Fitting an antibody to a cupin 2 domain-containing protein

The surface this antibody covered on its target, a cupin 2 domain-containing protein, was mostly loops. They were rich in charged and polar side chains, and beside them lay a few leucines on strands. Every structure and binding effect I describe was predicted by computation, and none was measured.

Here is the target: MNIPDAKPHEVIETLLHQKHLRIERIISAGQSTAEGQWYDQQQDEWIIVLQGQARLQLEQMDKEITLNSGDYLLIPAHCRHRVSWTDPEQNTLWLALFFTP

And here is the starting Fv: VH: EVQLLESGGGLVQPGGSLRLSCAASGFTFSSYEMSWVRQAPGKGLEWVSSIRPGDDYAYYADSVKGRFTISRDNSKNTLYLQMNSLRAEDTAVYYCARLTRPKDATNRYLDVWGQGTTVTVSS VL: QAVLTQPASLSASPGASASLTCTLRSGINVDLYSIYWYQQKPGSPPQYLLRYLSDSDKQQGSGVPSRFSGSKDASANAGILLISGLQSEDEADYYCMIRYFLDIVFGGGTKLTVL

Predicted complex (target, then binder):
Amino acid sequence: MNIPDAKPHEVIETLLHQKHLRIERIISAGQSTAEGQWYDQQQDEWIIVLQGQARLQLEQMDKEITLNSGDYLLIPAHCRHRVSWTDPEQNTLWLALFFTP
Amino acid sequence: EVQLLESGGGLVQPGGSLRLSCAASGFTFSSYEMSWVRQAPGKGLEWVSSIRPGDDYAYYADSVKGRFTISRDNSKNTLYLQMNSLRAEDTAVYYCARLTRPKDATNRYLDVWGQGTTVTVSS
Amino acid sequence: QAVLTQPASLSASPGASASLTCTLRSGINVDLYSIYWYQQKPGSPPQYLLRYLSDSDKQQGSGVPSRFSGSKDASANAGILLISGLQSEDEADYYCMIRYFLDIVFGGGTKLTVL
């Protein structure tokens, strides 16, 4: 299995795309969502970090959530969130499942 | 001064419907997220529903999902709660409340409350 | 299991201190959440008191006396509202609240009696 180079931009690979379910693998290497910008999507999003480390910020929560390898999180639809940090010293591999609530 | 005034409460039979209103004044209503919070007699506070400014995205507590609909009319500075398929456990005082917004505070909490309107669901 | 659990009642003497607890359900780490506190007197709507995330990240509501303060007991997975120098007007119901993703979640409330 080859892991593409994620610099200077994240790599987003669609693994499955059906009417009510999308599965992506995301490869990050230091990229983050710009401060003050938020994802606000209509699907529920379940994520797991397969390798590496990332930090998420949810608008309703005051403290960042750190996700290490094996950590997962369900982000409900319309829950505003951003990736505040990904480790620049290694690849961070995410698996993301987007599904209708 | 910032004010919220609820109305539309009353006595209704199980299975019935009722629409609550909340008249807002003293602030830019269209820029605030608004919520309904209820309190059964002698019981605690229970969040019911919220509606965001701008896109009017609405979300609900599991206990009312599918039965209640929150909406707003920014031209009338009024928040609504349509309550259908009412049950005895919906009996409560219903408060209209305002959430703080990002540019006024870094955190989202209920900063202004109305006086409440009473809903009684009884045979 | 309730997300937030508060004792139903608490009594304390005037001038003493009262410590009101708000325990989060197992699996929900108190360290990650701001704990919001509300006071409600009979016949009135609730009023915001304060928020506590940490000693460096907290907020007192407008006009709320400094004798009201927040803290956390990590070992008990709980937020704490401390009311020092109790006065008769502090007799009220007290609710904790968190934002759990989109949801607004209240505790069951504690009736504080000052006698």

I'll mark antibody residues HC or LC, for heavy or light chain, numbered sequentially along each. Every mutant was made from the working design, the best one so far, and compared with it.

We began with HC R52→Q/LC L32→I, which was predicted to perform worse than the starting design. In CDR-H2, the arginine had formed a salt bridge with target D40 and a hydrogen bond to the backbone of target H78, while the CDR-L1 leucine only grazed the surface. Glutamine cannot keep that salt bridge, but with two changes and no reliable pose, the cause stayed uncertain.

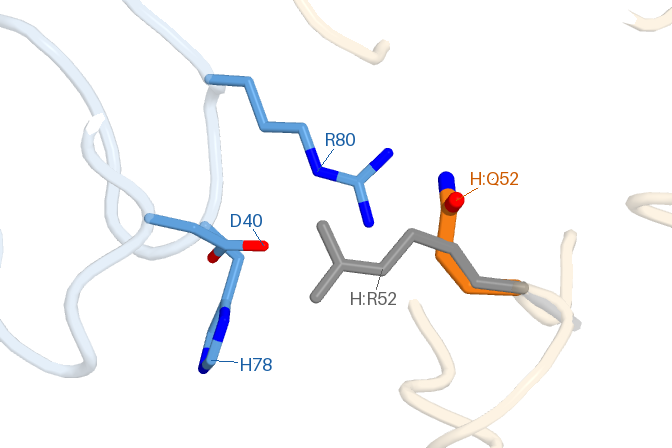
HC R52→Q overlaid on the earlier pose near target D40, H78 and R80, with the old side chain gray, the new one orange and target residues blue. Here and below, any dashes link polar atoms that lie close in one sampled model; the description keeps to bonds found in a majority of the models.

With LC L102→N, predicted affinity rose far above the working design's. This CDR-L3 leucine had rested against target H78 and C79. Asparagine kept the C79 contact and hydrogen-bonded to the backbone of target A77, while HC Y59 gained a bond to the backbone of target H78. The loop's exposed backbone apparently suited polar partners, and the change was kept.

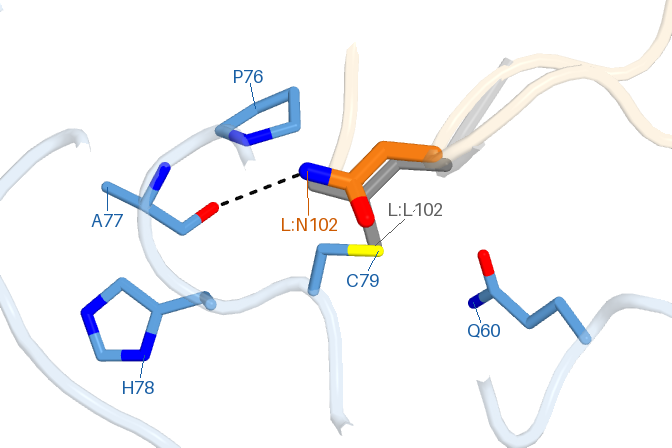
LC L102→N beside target A77, H78 and C79.

For modelled binding, LC L53→D was harmful. The CDR-L2 leucine had lain against target D62 and K63. Aspartate made a salt bridge with K63, but the one between framework residue LC R51 and target D62 disappeared. Perhaps an added acid so near D62 upset that pairing.

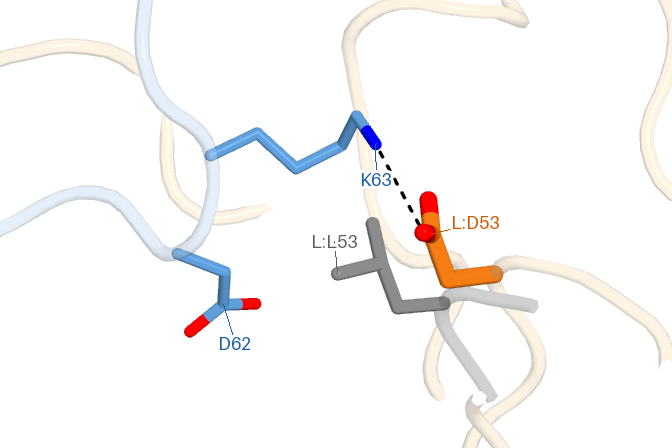
LC L53→D beside target D62 and K63.

LC D31→G/LC R99→Y/LC N102→Y was predicted to perform far worse than the working design. The CDR-L1 aspartate had only brushed target K63, the CDR-L3 arginine had leaned on target Q60, and the asparagine had held target A77. Two tyrosine rings may have crowded CDR-L3, though there was no trustworthy pose to check.

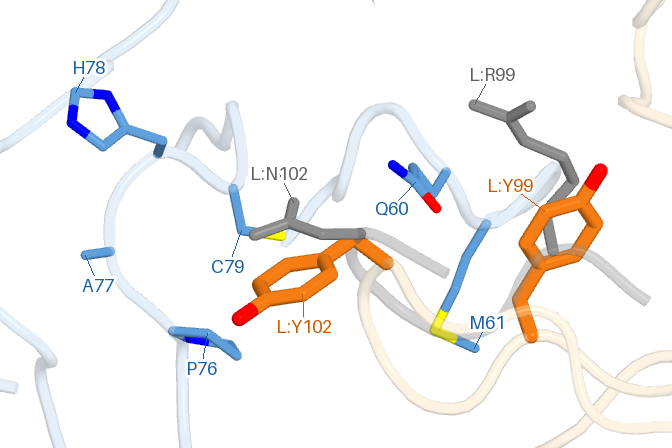
LC R99→Y and LC N102→Y with target Q60, A77 and C79.

With LC F101→R, computed affinity sank far below the working design's. This CDR-L3 phenylalanine had nestled among target L58, L73, P76 and C79. Arginine retained only P76 from that group, adding a hydrogen bond from its own backbone to target Q60. A charged side chain was probably a poor cover for such a hydrophobic patch.

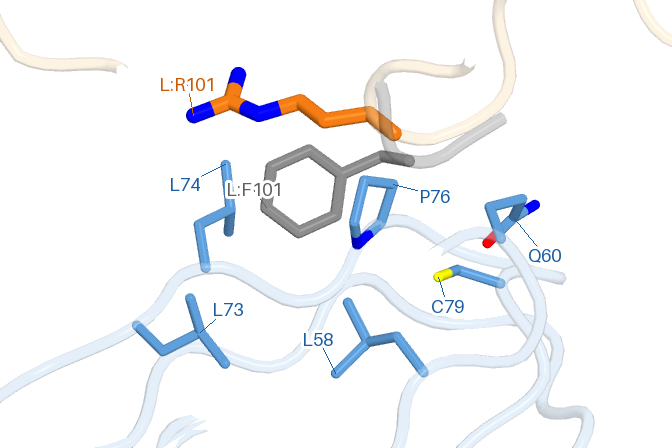
LC F101→R among target L58, Q60, L73, P76 and C79.

HC T106→K/HC Y109→L was about neutral for predicted binding, and the working design stayed as it was. In CDR-H3, threonine and lysine alike only skimmed target D62, and neither tyrosine nor leucine held a steady contact.

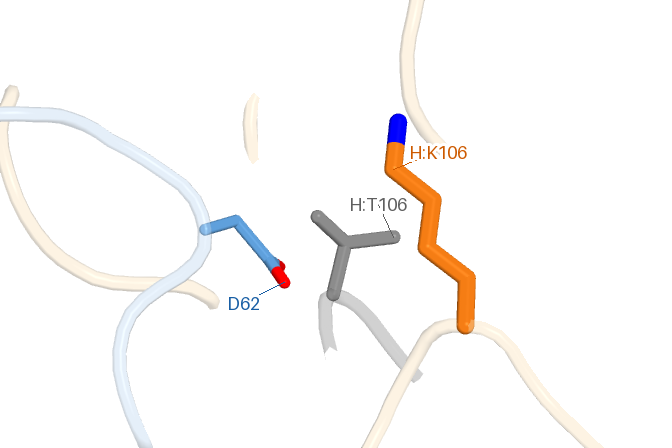
HC T106→K near target D62.

LC F101→Y/LC N102→V performed far worse in the predictions. No dependable pose emerged, so we can only reason from the old contacts. Tyrosine would bring a hydroxyl to the hydrophobic patch, and valine's side chain cannot hydrogen-bond to target A77. Either could have mattered.

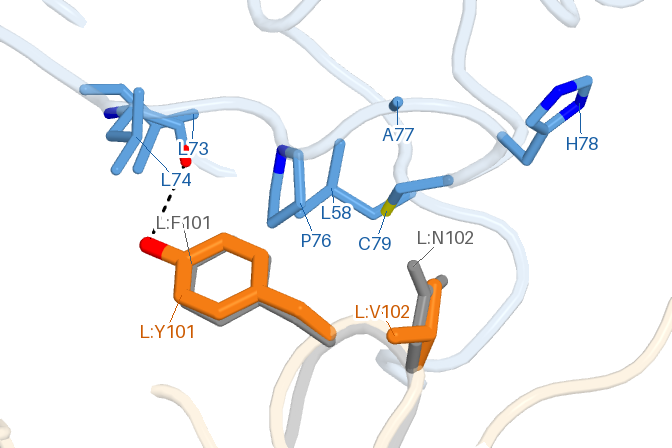
LC F101→Y/LC N102→V with target L58, L73, P76, A77 and C79.

The expected affinity of HC D55→Y/HC Y57→Q/LC Y36→N fell below the working design's. In CDR-H2, the first change removed an acid near target D40, and the second added a hydrogen bond to target H78. The CDR-L1 change gave up a faint touch on target D62. Meanwhile HC R52 switched its salt bridge from target D40 to E59, and LC R51 lost target D62. Those rearrangements may have outweighed the local gains.

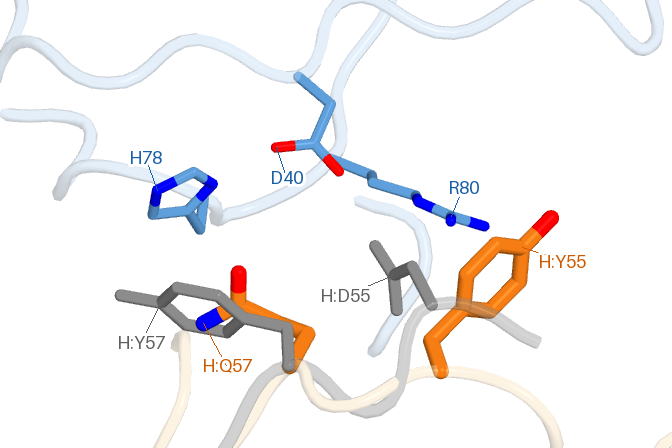
HC D55→Y and HC Y57→Q near target D40, H78 and R80.

HC P102→D hurt predicted binding. This CDR-H3 proline had scarcely reached target E59, and aspartate found no steady partner. The contacts don't explain the loss, although proline may have helped shape the loop.

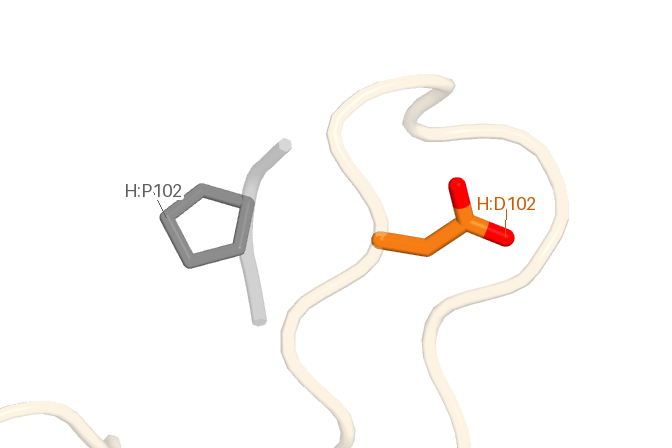
HC P102→D, with the earlier antibody overlaid on the new pose.

HC A105→M was modelled as binding less well than the working design. Alanine had made no lasting contact from CDR-H3, whereas methionine reached target W38 and E59, and LC L32 settled against target K63. But LC R51 lost its bridge to target D62 and LC L53 left target K63, which suggests the new packing came at a price elsewhere.

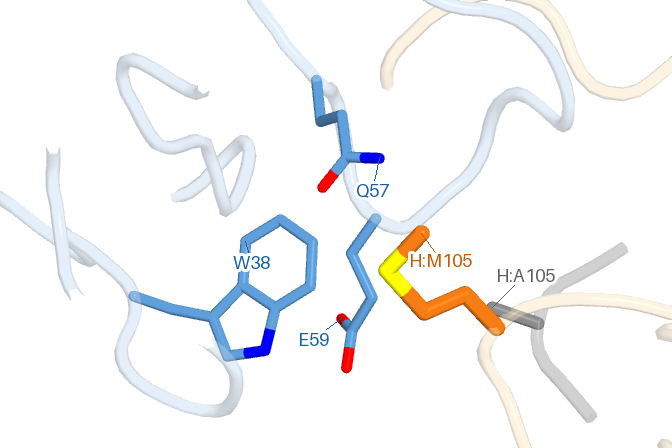
HC A105→M near target W38, Q57 and E59.

With HC S31→D/HC G54→D, predicted affinity climbed above the working design's. Where glycine had offered no steady contact, HC D54 in CDR-H2 formed a salt bridge with target R80. HC position 31, in CDR-H1, stayed out of contact, and target D62 exchanged packing with LC L53 for a hydrogen bond with HC N107. The new charge pair was the likeliest explanation, though neither change was tested alone. Both were carried forward.

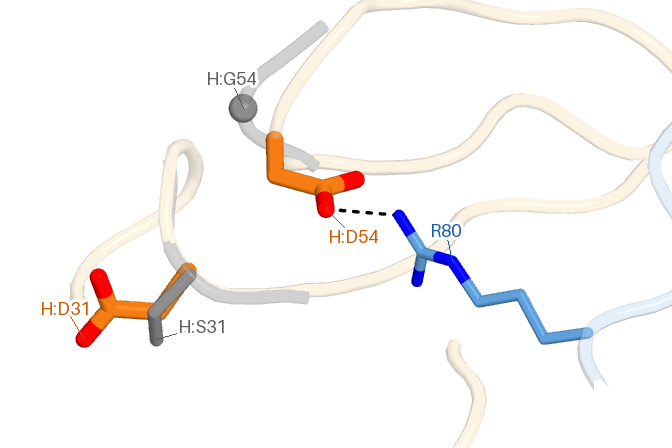
HC S31→D/HC G54→D with target R80.

For computed binding, HC Y59→R/LC Y33→W/LC F101→Y was very harmful. The original residues had, respectively, bonded to the backbone of target H78, pressed against target M61 and covered the hydrophobic patch. The mutant could not be placed with confidence, so I can't divide the blame.

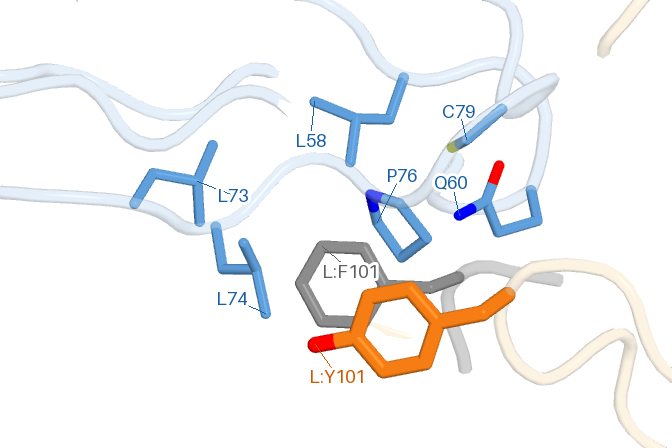
LC F101→Y among target L58, L73, P76 and C79.

HC D104→N/LC D31→G/LC N102→L was predicted to perform far worse than the working design. The first two positions made little or no contact before or after. The restored leucine lay against target H78 and C79, but asparagine's hydrogen bonds with target Q60 and A77 vanished, as did that from HC Y59 to target H78. New salt bridges, from HC D55 to target R80 and HC R108 to target E59, apparently could not compensate.

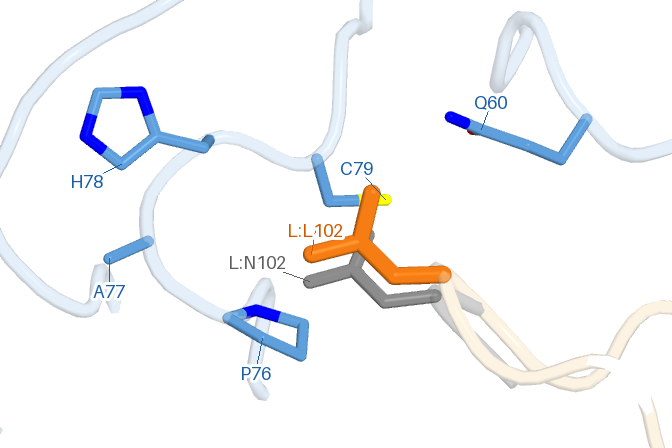
LC N102→L beside target Q60, A77, H78 and C79.

The modelled affinity of HC T106→K/HC R108→N/HC Y109→L rose above the working design's. Arginine had lacked a steady partner, but asparagine hydrogen-bonded to the backbone of target Q60, while HC N107 let go of target D62. The other two changes made no stable contact and had been about neutral earlier. That points to the asparagine, though the background had since changed. All three were kept.

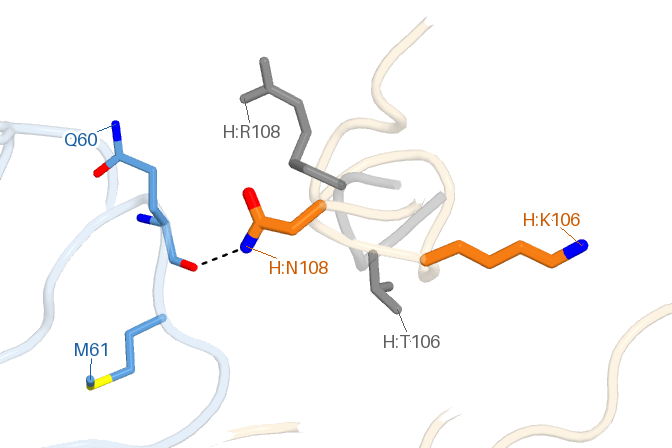
HC R108→N and HC T106→K with target Q60 and M61.

LC F101→L was detrimental to predicted binding. Leucine still touched target P76 but lost L58, L73 and C79. Being hydrophobic was seemingly not enough without the ring's breadth.

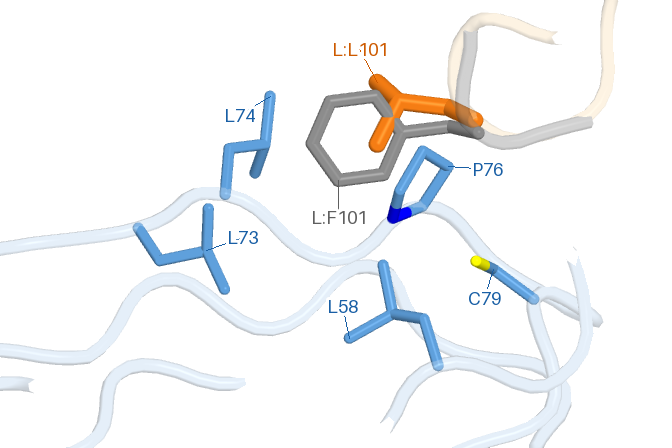
LC F101→L among target L58, L73, P76 and C79.

HC Y59→K was computed to perform far worse than the working design. Lysine lost this CDR-H2 tyrosine's bond to the backbone of target H78 and found no replacement. LC F101 also slipped off target L73, so the tyrosine may have helped seat CDR-L3.

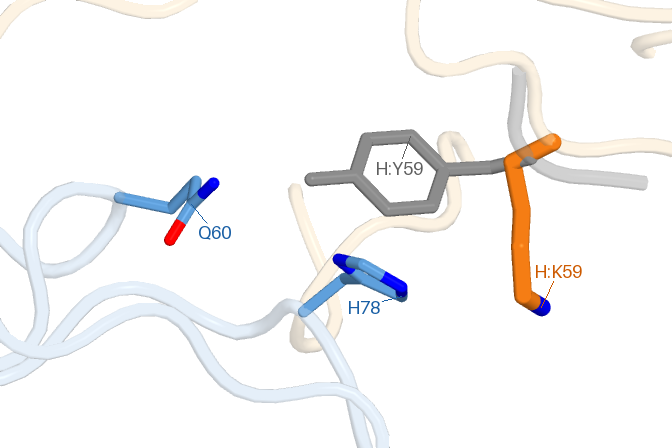
HC Y59→K near target Q60 and H78.

The best design overall therefore carried HC S31→D/G54→D/T106→K/R108→N/Y109→L and LC L102→N. Its interface was confidently modelled, and it was predicted to bind far better than the start.

Here is its sequence: VH: EVQLLESGGGLVQPGGSLRLSCAASGFTFSDYEMSWVRQAPGKGLEWVSSIRPDDDYAYYADSVKGRFTISRDNSKNTLYLQMNSLRAEDTAVYYCARLTRPKDAKNNLLDVWGQGTTVTVSS VL: QAVLTQPASLSASPGASASLTCTLRSGINVDLYSIYWYQQKPGSPPQYLLRYLSDSDKQQGSGVPSRFSGSKDASANAGILLISGLQSEDEADYYCMIRYFNDIVFGGGTKLTVL

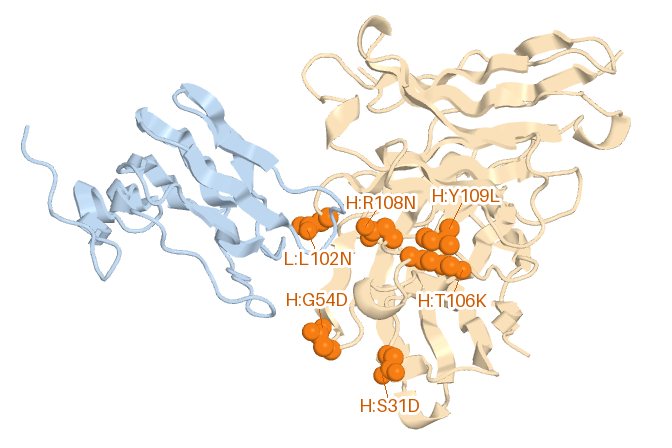
The whole final complex, with the target pale blue, the antibody pale orange and side chains that differ from the start as orange spheres.

So what did this target want from a binder? The predictions favored phenylalanine at LC 101, spanning target L58, L73, P76 and C79. Around it, they favored neutral polar side chains that hydrogen-bond to the target's backbone: LC N102 to A77, HC Y59 to H78 and, probably, HC N108 to Q60. They also favored matching the target's charges, with HC R52 at D40, HC D54 at R80 and LC R51 at D62.

They argued against a smaller or charged residue at LC 101, a hydrophobic one at LC 102, a basic one at HC 59, and aspartate in place of HC P102. They also warned against judging a change by its new contact alone, since the mutants that gained one while losing the LC R51 salt bridge were all predicted to bind less well.